User: Here are a target, the epsilon subunit of DNA polymerase III from Bacillales, and a 94-residue minibinder. How does the starting design sit?

Target: MNTNKDNNDVIFLTNPTERIMHPFYNKQIVFTGALSTMTRAEAAKKARACGGLMQGAVTKDTAFVILGHNRRGKSTKHLKAEQLIQLGHDIQIIAEDDFIWLISMQKEYIPSSLQ

Starting design: MSKLSLEGLKELVKSLKLFSKIFFQMQKKFEKALEKLEKKLKKEGDKEGAKEVEELLDLFYEFTDKFDDLFTEHIMEKYEKELEEKEKEEEEKQ

The predicted pose of the binder on its target:
């Protein structure tokens, strides 16, 4: 699995003939650092609206770690995510701007009959 | 299982949301104050003082990160989910 932070753009390629689930759907999401534009509670609500599952700790099952505004250095959660990525776990570390772009995406419809 | 009435739960969630916004603004002000102090100390040639302020900022960031985890990802989420469930139950009785 790709451990490079710059791979975020590849996740969101769409196919016009296929339905695409929001990238956060059923994904475990962890925030670290204060966001510049909204509270953590507001950010969590927006992520949940995209189907995201909010977690308080970075684990091997974490899909996204969202970096808020930091003046310098790496938070404990950021360092943990890098450690797990080095161990081969599929975790993507993305910046606040990428998070804002992702939550602005329109959620794909999935009919309940499809299961 | 929640011990709160629907009205009690609404008031709790409302209070938690208000506190979250106030805390967010306090975080921003404290961060800016420390950043200004750090810049002033560097300008005055007080490298030791500037380093101490940088260490305080790092400690503050870790504190607020852990506080947000407990507050947002445990307490607020729990009671927001309970409120949504109780509101759904009331709608189903209609």
């Amino acid at each position: 699995m790709n451990t490079n932070k710059d791979n975020n753009d590849v996740i969101f390629l769409t196919n016009p003939t296929e339905r695409i689930m929001h990238p956060f759907y059923n994904k475990q999401i962890v925030f670290t650092g204060a966001l510049s534009t909204m509270t953590r509670a507001e950010a969590a609500k927006k992520a949940r609206a995209c189907g995201g599952l909010m977690q308080g700790a970075v684990t091997k099952d974490t899909a996204f770690v969202i970096l808020g505004h930091n003046r310098r250095g790496k938070s404990t959660k950021h360092l943990k995510a890098e450690q797990l990525i080095q161990l081969g776990h599929d975790i993507q570390i993305i910046a606040e701007d990428d998070f804002i772009w992702l939550i602005s995406m329109q959620k794909e419809y999935i009919p309940s009959s499809l299961q | 299982m929640s011990k709160l009435s629907l009205e009690g739960l609404k008031e709790l969630v409302k209070s938690l949301k208000l506190f979250s916004k106030i805390f967010f603004q306090m975080q921003k002000k404290f961060e800016k104050a420390l950043e200004k102090l750090e810049k002033k100390l560097k300008k005055e040639g007080d490298k030791e003082g500037a380093k101490e302020v940088e260490e305080l900022l790092d400690l503050f960031y870790e504190f607020t990160d852990k506080f947000d985890d407990l507050f947002t990802e445990h307490i607020m989420e729990k009671y927001e989910k309970e409120l949504e469930e109780k509101e759904k139950e009331e709608e189903e009785k209609q």

Reply: Two binder helices lie against a positively charged surface. On the first, Lys21 pairs with target Glu42, and Phe24 rests on target Met38 and Thr39. On the second, Asp65, Asp68, Asp69 and Glu73 surround target Arg40, while Asp58 pairs with target Arg72. All structures and binding effects here are computed, not measured. Each mutant is compared with the reference, the best design so far.

User: What about Phe24→Ile, Tyr61→Gln and Asp65→Met? Besides Phe24's packing, Tyr61 leans on target Arg71, and Asp65 bonds to target Thr32, Gly33 and Arg40.

Reply: This mutant ranks worse, with no reliable pose. Methionine cannot replace aspartate's polar bonds, but losing either aromatic ring could also matter.

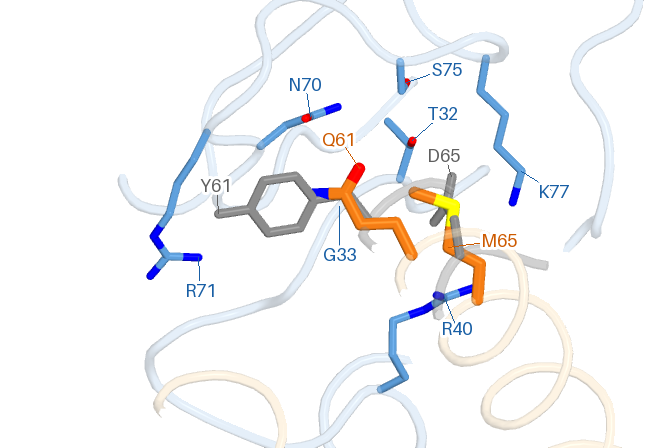
Asp65→Met and Tyr61→Gln near target Thr32, Arg40 and Arg71, with old side chains gray, new ones orange and target residues blue. Here and below, any dashes link polar atoms that lie close in one sampled model; only those that persist from model to model count as bonds in the text.

User: And Glu73→Leu alone, giving up a salt bridge to target Arg40?

Reply: Predicted affinity increases greatly, making this the reference. Leu73 packs against target Met54 and Gln55, and binder Lys28 gains a hydrogen bond to target Ser36's backbone. With other acids still serving that arginine, nonpolar packing is probably worth more here than another charge.

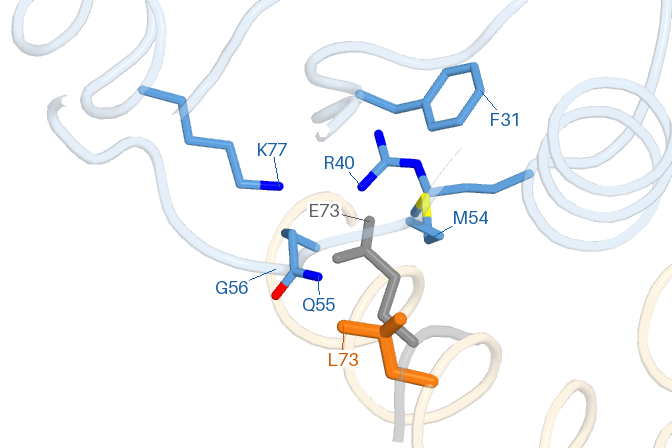
Glu73→Leu with target Arg40, Met54 and Gln55.

User: Next, Ser20→Ala, Phe24→Gln and Met76→Val? Ser20 grazes the target, Phe24 now covers target Leu35, Met38 and Thr39, and Met76 touches target Ala41.

Reply: Predicted binding is improved, and all three carry forward. Ala20 settles on target Thr39, Val76 keeps the alanine contact, and Gln24 hydrogen-bonds to the backbone of target Leu35 and Met38. An amide plausibly suits that exposed loop, though the credit cannot be divided.

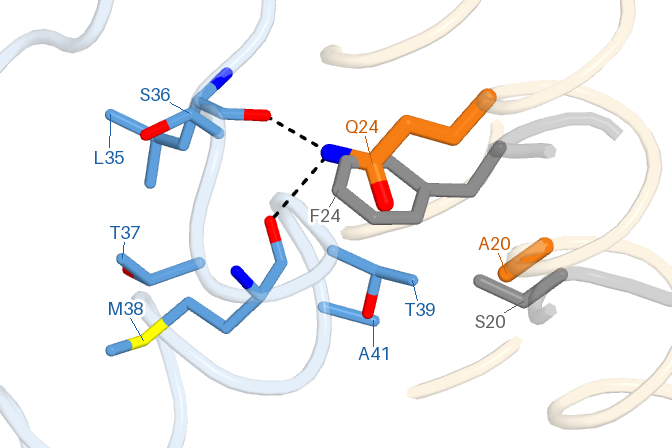
Phe24→Gln and Ser20→Ala with target Leu35, Met38 and Thr39.

User: How about Leu57→Ile, Asp69→Thr and Glu77→Gln? Leu57 has no stable contact, Asp69 bridges target Arg40 and Lys77, and Glu77 bridges target Arg48.

Reply: The mutant ranks far worse and has no dependable pose. Removing two acids that face positive residues is the likely cause.

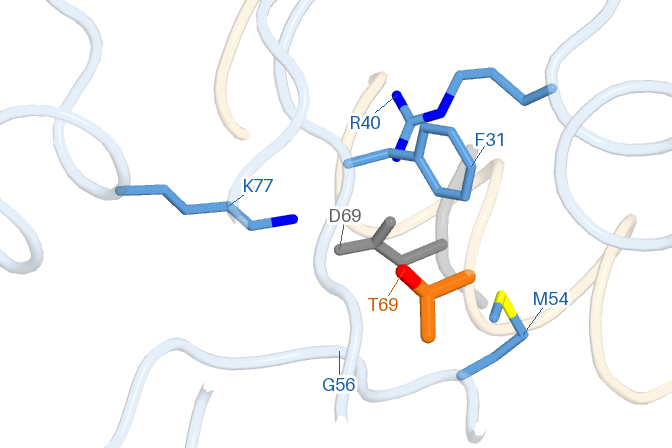
Asp69→Thr with target Arg40 and Lys77.

User: What if Gln24→Asn shortens the amide that bonds to target Leu35 and Met38?

Reply: Predicted affinity is lower. Asn24 keeps the backbone bond to target Leu35 but loses the one to Met38, suggesting that glutamine's extra carbon provides the reach for both.

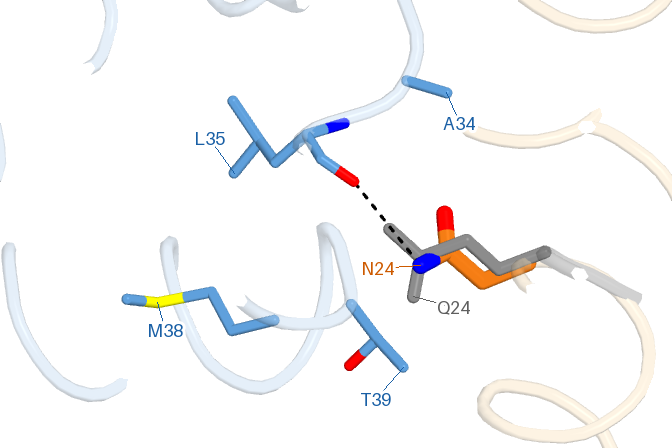
Gln24→Asn with target Leu35, Met38 and Thr39.

User: And Glu38→Asp, Asp58→Ser and Asp69→Asn? The old residues pair with target Arg72, Arg71, and Arg40 plus Lys77, respectively.

Reply: Predicted binding is sharply reduced, and the pose is uncertain. Two charges vanish and a third has less reach, which probably weakens the match to this basic surface.

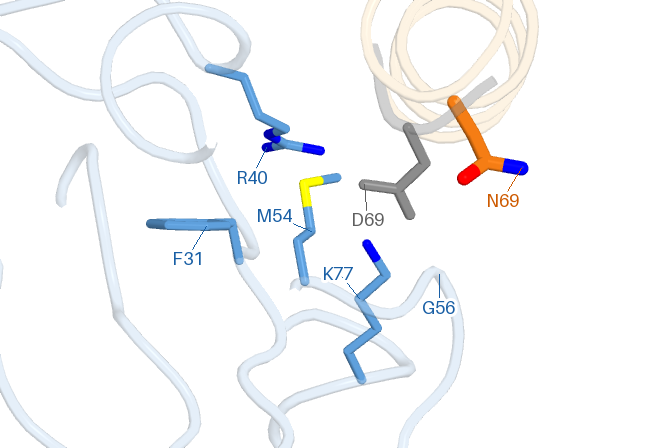
Asp69→Asn with target Arg40 and Lys77, the mutant laid onto the earlier design's pose.

User: What of Lys17→Glu, Glu80→Thr and Lys81→Met? Lys17 sits near target Lys45, Glu80 bridges target Arg48, and Lys81 has no lasting partner.

Reply: It ranks better and becomes the reference. Thr80 packs on target Lys45 and Met81 on target Arg48, while Glu17 makes no stable contact. Both relief of charge repulsion and packing along those long basic side chains may contribute.

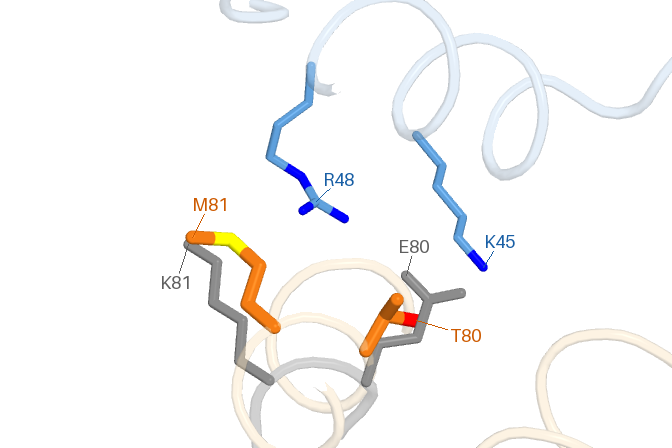
Glu80→Thr and Lys81→Met with target Lys45 and Arg48.

User: Now Thr64→Ala, Asp69→Thr and Glu77→Gln? Thr64 has no regular partner, and the acids still bridge target Arg40, Lys77 and Arg48.

Reply: Predicted affinity decreases. Thr69 hydrogen-bonds to target Arg40 and Lys77, and Gln77 lies against target Arg48 and Met54. These neutral contacts seem to be weaker substitutes for salt bridges.

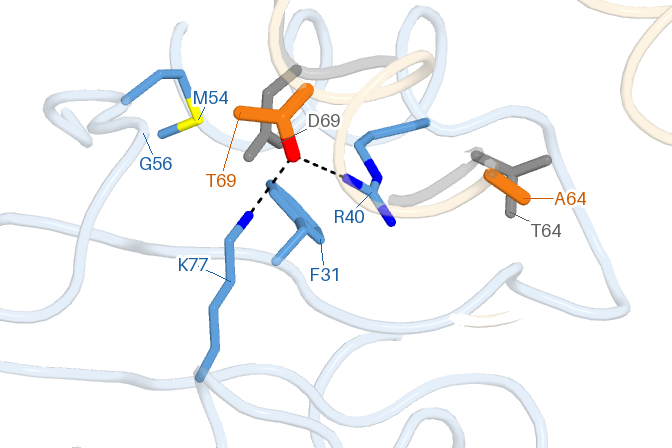
Asp69→Thr and Thr64→Ala with target Arg40 and Lys77.

User: What about Lys3→Gly in a loop, with Lys36→Arg and Leu57→Ile in the helices? None consistently touches the target.

Reply: Predicted binding is essentially unchanged, so the reference stays. Ile57 only brushes target Arg71, and the other two remain out of contact, consistent with peripheral roles.

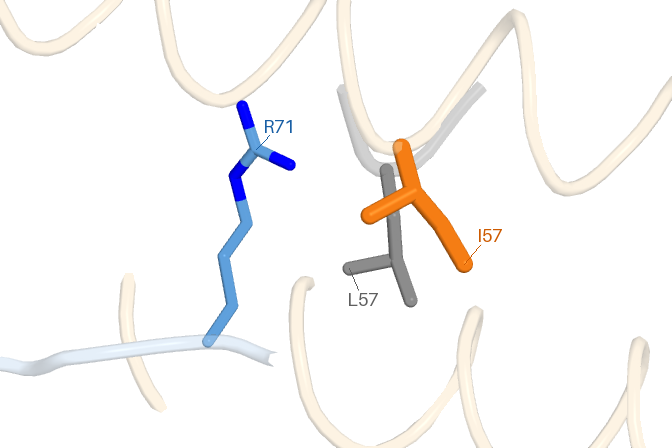
Leu57→Ile with target Arg71.

User: And Ala20→Tyr, Asp58→His and Thr80→Trp? These currently meet target Thr39, Arg71 and Lys45, respectively.

Reply: Predicted affinity is much lower. Tyr20 and Trp80 both add contact with target Ala41, but His58 loses the salt bridge and binder Gln24 loses a backbone bond. The rings may disturb the fit, or the missing charge may dominate.

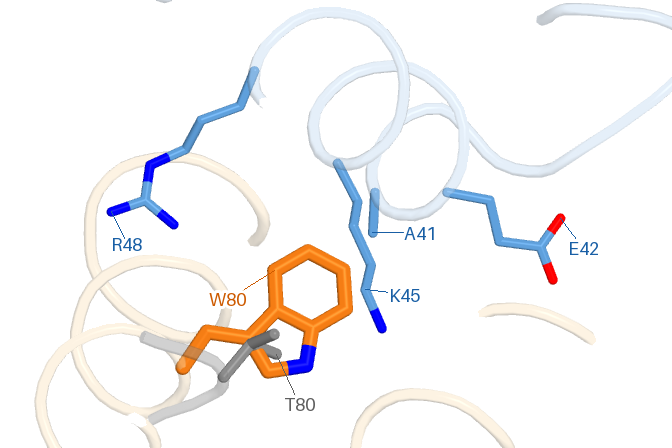
Thr80→Trp with target Ala41, Lys45 and Arg48.

User: How do Lys42→Met, Asp69→Glu and Thr72→Ser fare? Lys42 sits near the like-charged target Arg72, Asp69 holds its two bridges, and Thr72 touches target Arg40, Ala41 and Met54.

Reply: Together they rank worse. Met42 finds no partner, Glu69 bridges only target Lys77, and Ser72 touches only target Arg40. Aspartate's length and threonine's methyl group may both matter to the fit.

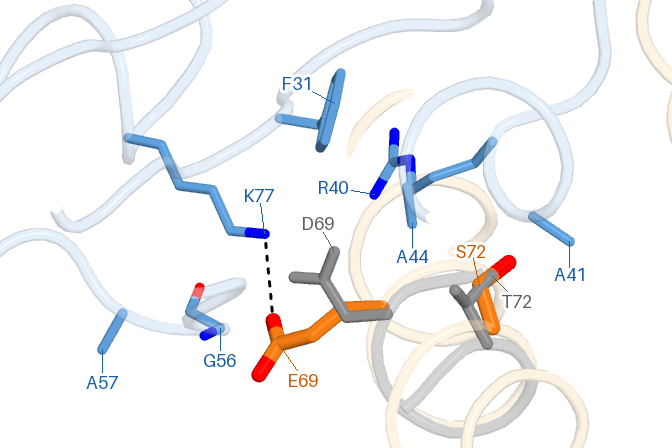
Asp69→Glu and Thr72→Ser with target Arg40, Ala41 and Lys77.

User: What about Asp69→Glu with Glu62→Gln and Glu84→Ile? Alongside Asp69's bridges, Glu62 bonds to target Arg71 and Thr76, and Glu84 pairs with target Arg48.

Reply: Predicted affinity decreases steeply, and no trustworthy pose emerges. Losing two acids at separate sites probably compounds any misfit of the longer Glu69.

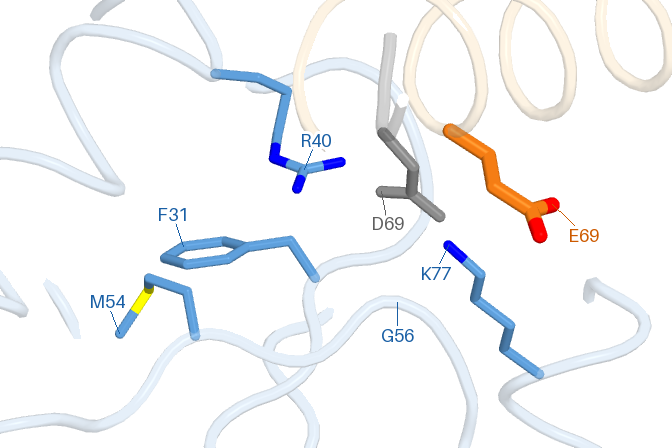
Asp69→Glu with target Arg40 and Lys77.

User: Then Lys21→Arg, Lys28→Phe and Glu84→Tyr? The old residues bond to target Glu42, the Ser36 backbone and Arg48, respectively.

Reply: This ranks far worse. Phe28 spreads over target Ala34, Leu35, Ser36 and His69, but Arg21 only skims the target and Tyr84 makes no stable contact. The added packing apparently cannot repay three lost polar links.

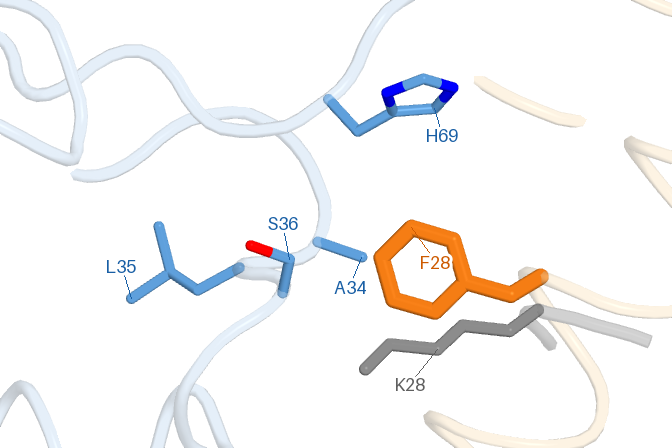
Lys28→Phe with target Ala34, Leu35, Ser36 and His69.

User: Suppose Phe23→Met accompanies Asp69→Thr and Glu77→Gln? Phe23 has no steady partner, while the acids bridge target Arg40, Lys77 and Arg48.

Reply: Predicted binding is reduced. Met23 stays out of contact, and Thr69 and Gln77 again replace salt bridges with neutral contacts. That repetition points toward the shared pair of edits.

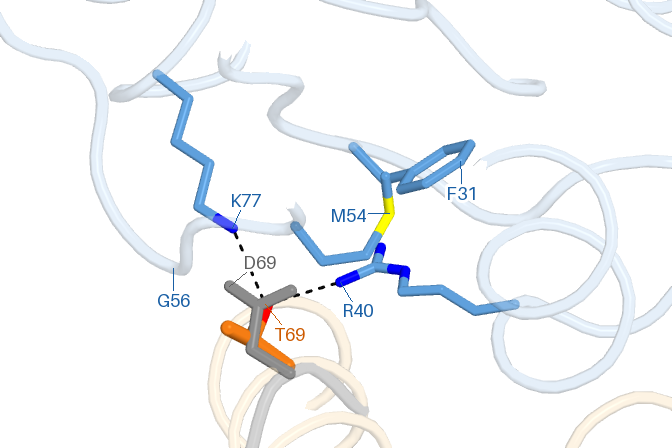
Asp69→Thr with target Arg40, Gly56 and Lys77.

User: And Ala20→Arg, Gln24→Asp and Glu77→Ile? Ala20 rests on target Thr39, Gln24 bonds to the adjoining loop, and Glu77 pairs with target Arg48.

Reply: Predicted affinity is far lower, without a credible pose. Arginine brings bulk and positive charge toward a basic surface, aspartate lacks glutamine's hydrogen-bond donor, and isoleucine cannot form a salt bridge. Any could contribute.

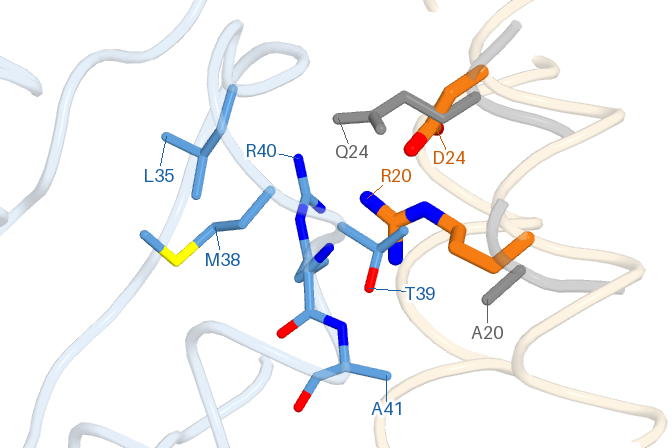
Gln24→Asp and Ala20→Arg with target Leu35, Met38 and Thr39, the mutant laid onto the earlier design's pose.

User: What about Gln24→Met, Gln27→Phe and Leu73→Val? Gln24 holds its two backbone bonds, Gln27 grazes target Ala34, and Leu73 covers target Met54 and Gln55.

Reply: The mutant ranks much worse. Neither Met24 nor Phe27 keeps a stable contact, and Val73 touches target Arg40 instead. Methionine cannot supply the amide's bonds, and valine may be too short for leucine's site.

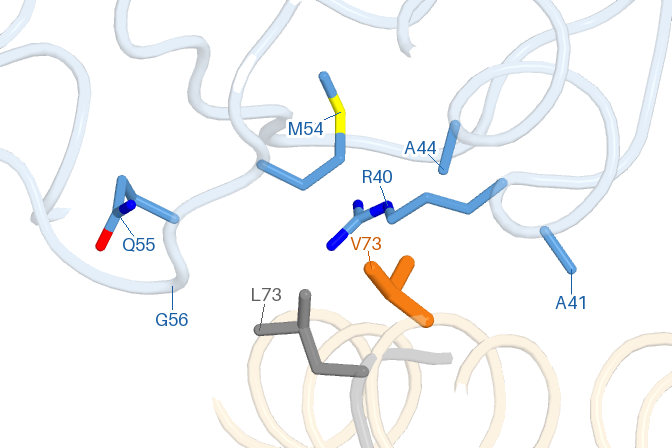
Leu73→Val with target Arg40, Met54 and Gln55.

User: How about Lys42→Asp, Asp65→Leu and Leu73→Asn? Lys42 is near target Arg72, Asp65 bonds to target Thr32, Gly33, Arg40 and Lys77, and Leu73 packs on target Met54 and Gln55.

Reply: Predicted binding is greatly reduced, and the binder sits differently. Asp42 pairs with target Arg71 and Arg72, Asn73 has no partner, and Leu65 takes over target Met54 and Gln55. That patch seems to attract leucine, but the original polar network is disrupted.

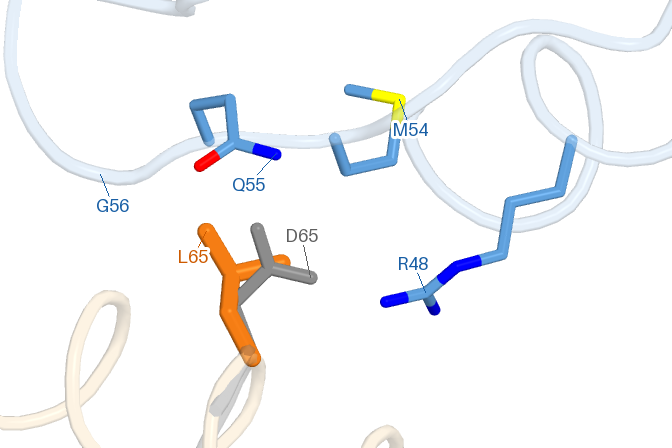
Asp65→Leu with target Met54 and Gln55, the old binder laid onto the new pose.

User: And Glu77→Gln alone? Glu77 touches target Ala44 and bridges target Arg48.

Reply: Predicted affinity decreases. Gln77 still lies against the arginine but cannot form the salt bridge. Since the shapes are similar, charge is the likely difference. This edit could also account for part of the earlier losses with Asp69→Thr, whose own cost remains unknown.

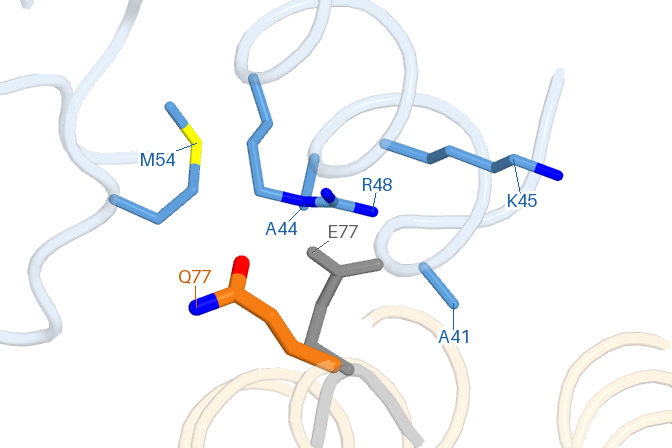
Glu77→Gln with target Ala44 and Arg48.

User: Which design is best overall?

Reply: The one combining Lys17→Glu, Ser20→Ala, Phe24→Gln, Glu73→Leu, Met76→Val, Glu80→Thr and Lys81→Met. It ranks far better than the start, with a confidently predicted interface.

Final design: MSKLSLEGLKELVKSLELFAKIFQQMQKKFEKALEKLEKKLKKEGDKEGAKEVEELLDLFYEFTDKFDDLFTLHIVEKYTMELEEKEKEEEEKQ

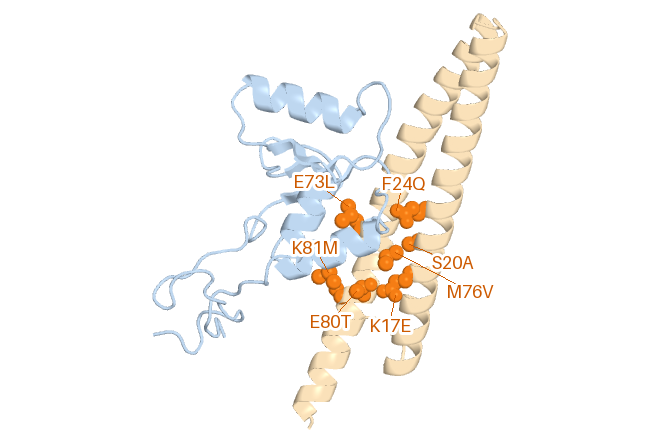
The whole final complex, with the target pale blue, the binder pale orange and side chains that differ from the start as orange spheres.

User: So what does this target want from a binder?

Reply: The predictions favor an acidic second helix with well-placed nonpolar contacts. Binder Asp65, Asp68 and Asp69 engage target Arg40, with Asp65 and Asp69 also reaching target Lys77. Binder Asp58 and Glu62 meet target Arg71, and binder Glu77 and Glu84 meet target Arg48.

Single edits give the clearest support for three binder positions: leucine at 73 against target Met54 and Gln55, glutamine at 24 to reach two backbone sites, and a negative charge at 77. Grouped edits suggest a small residue at 20, lysines at 21 and 28, threonine at 72, and uncharged packing at 76, 80 and 81.

The predictions argue against neutralizing the bridging acids, shortening the side chains at 24 or 73, and adding bulky rings at the expense of polar bonds.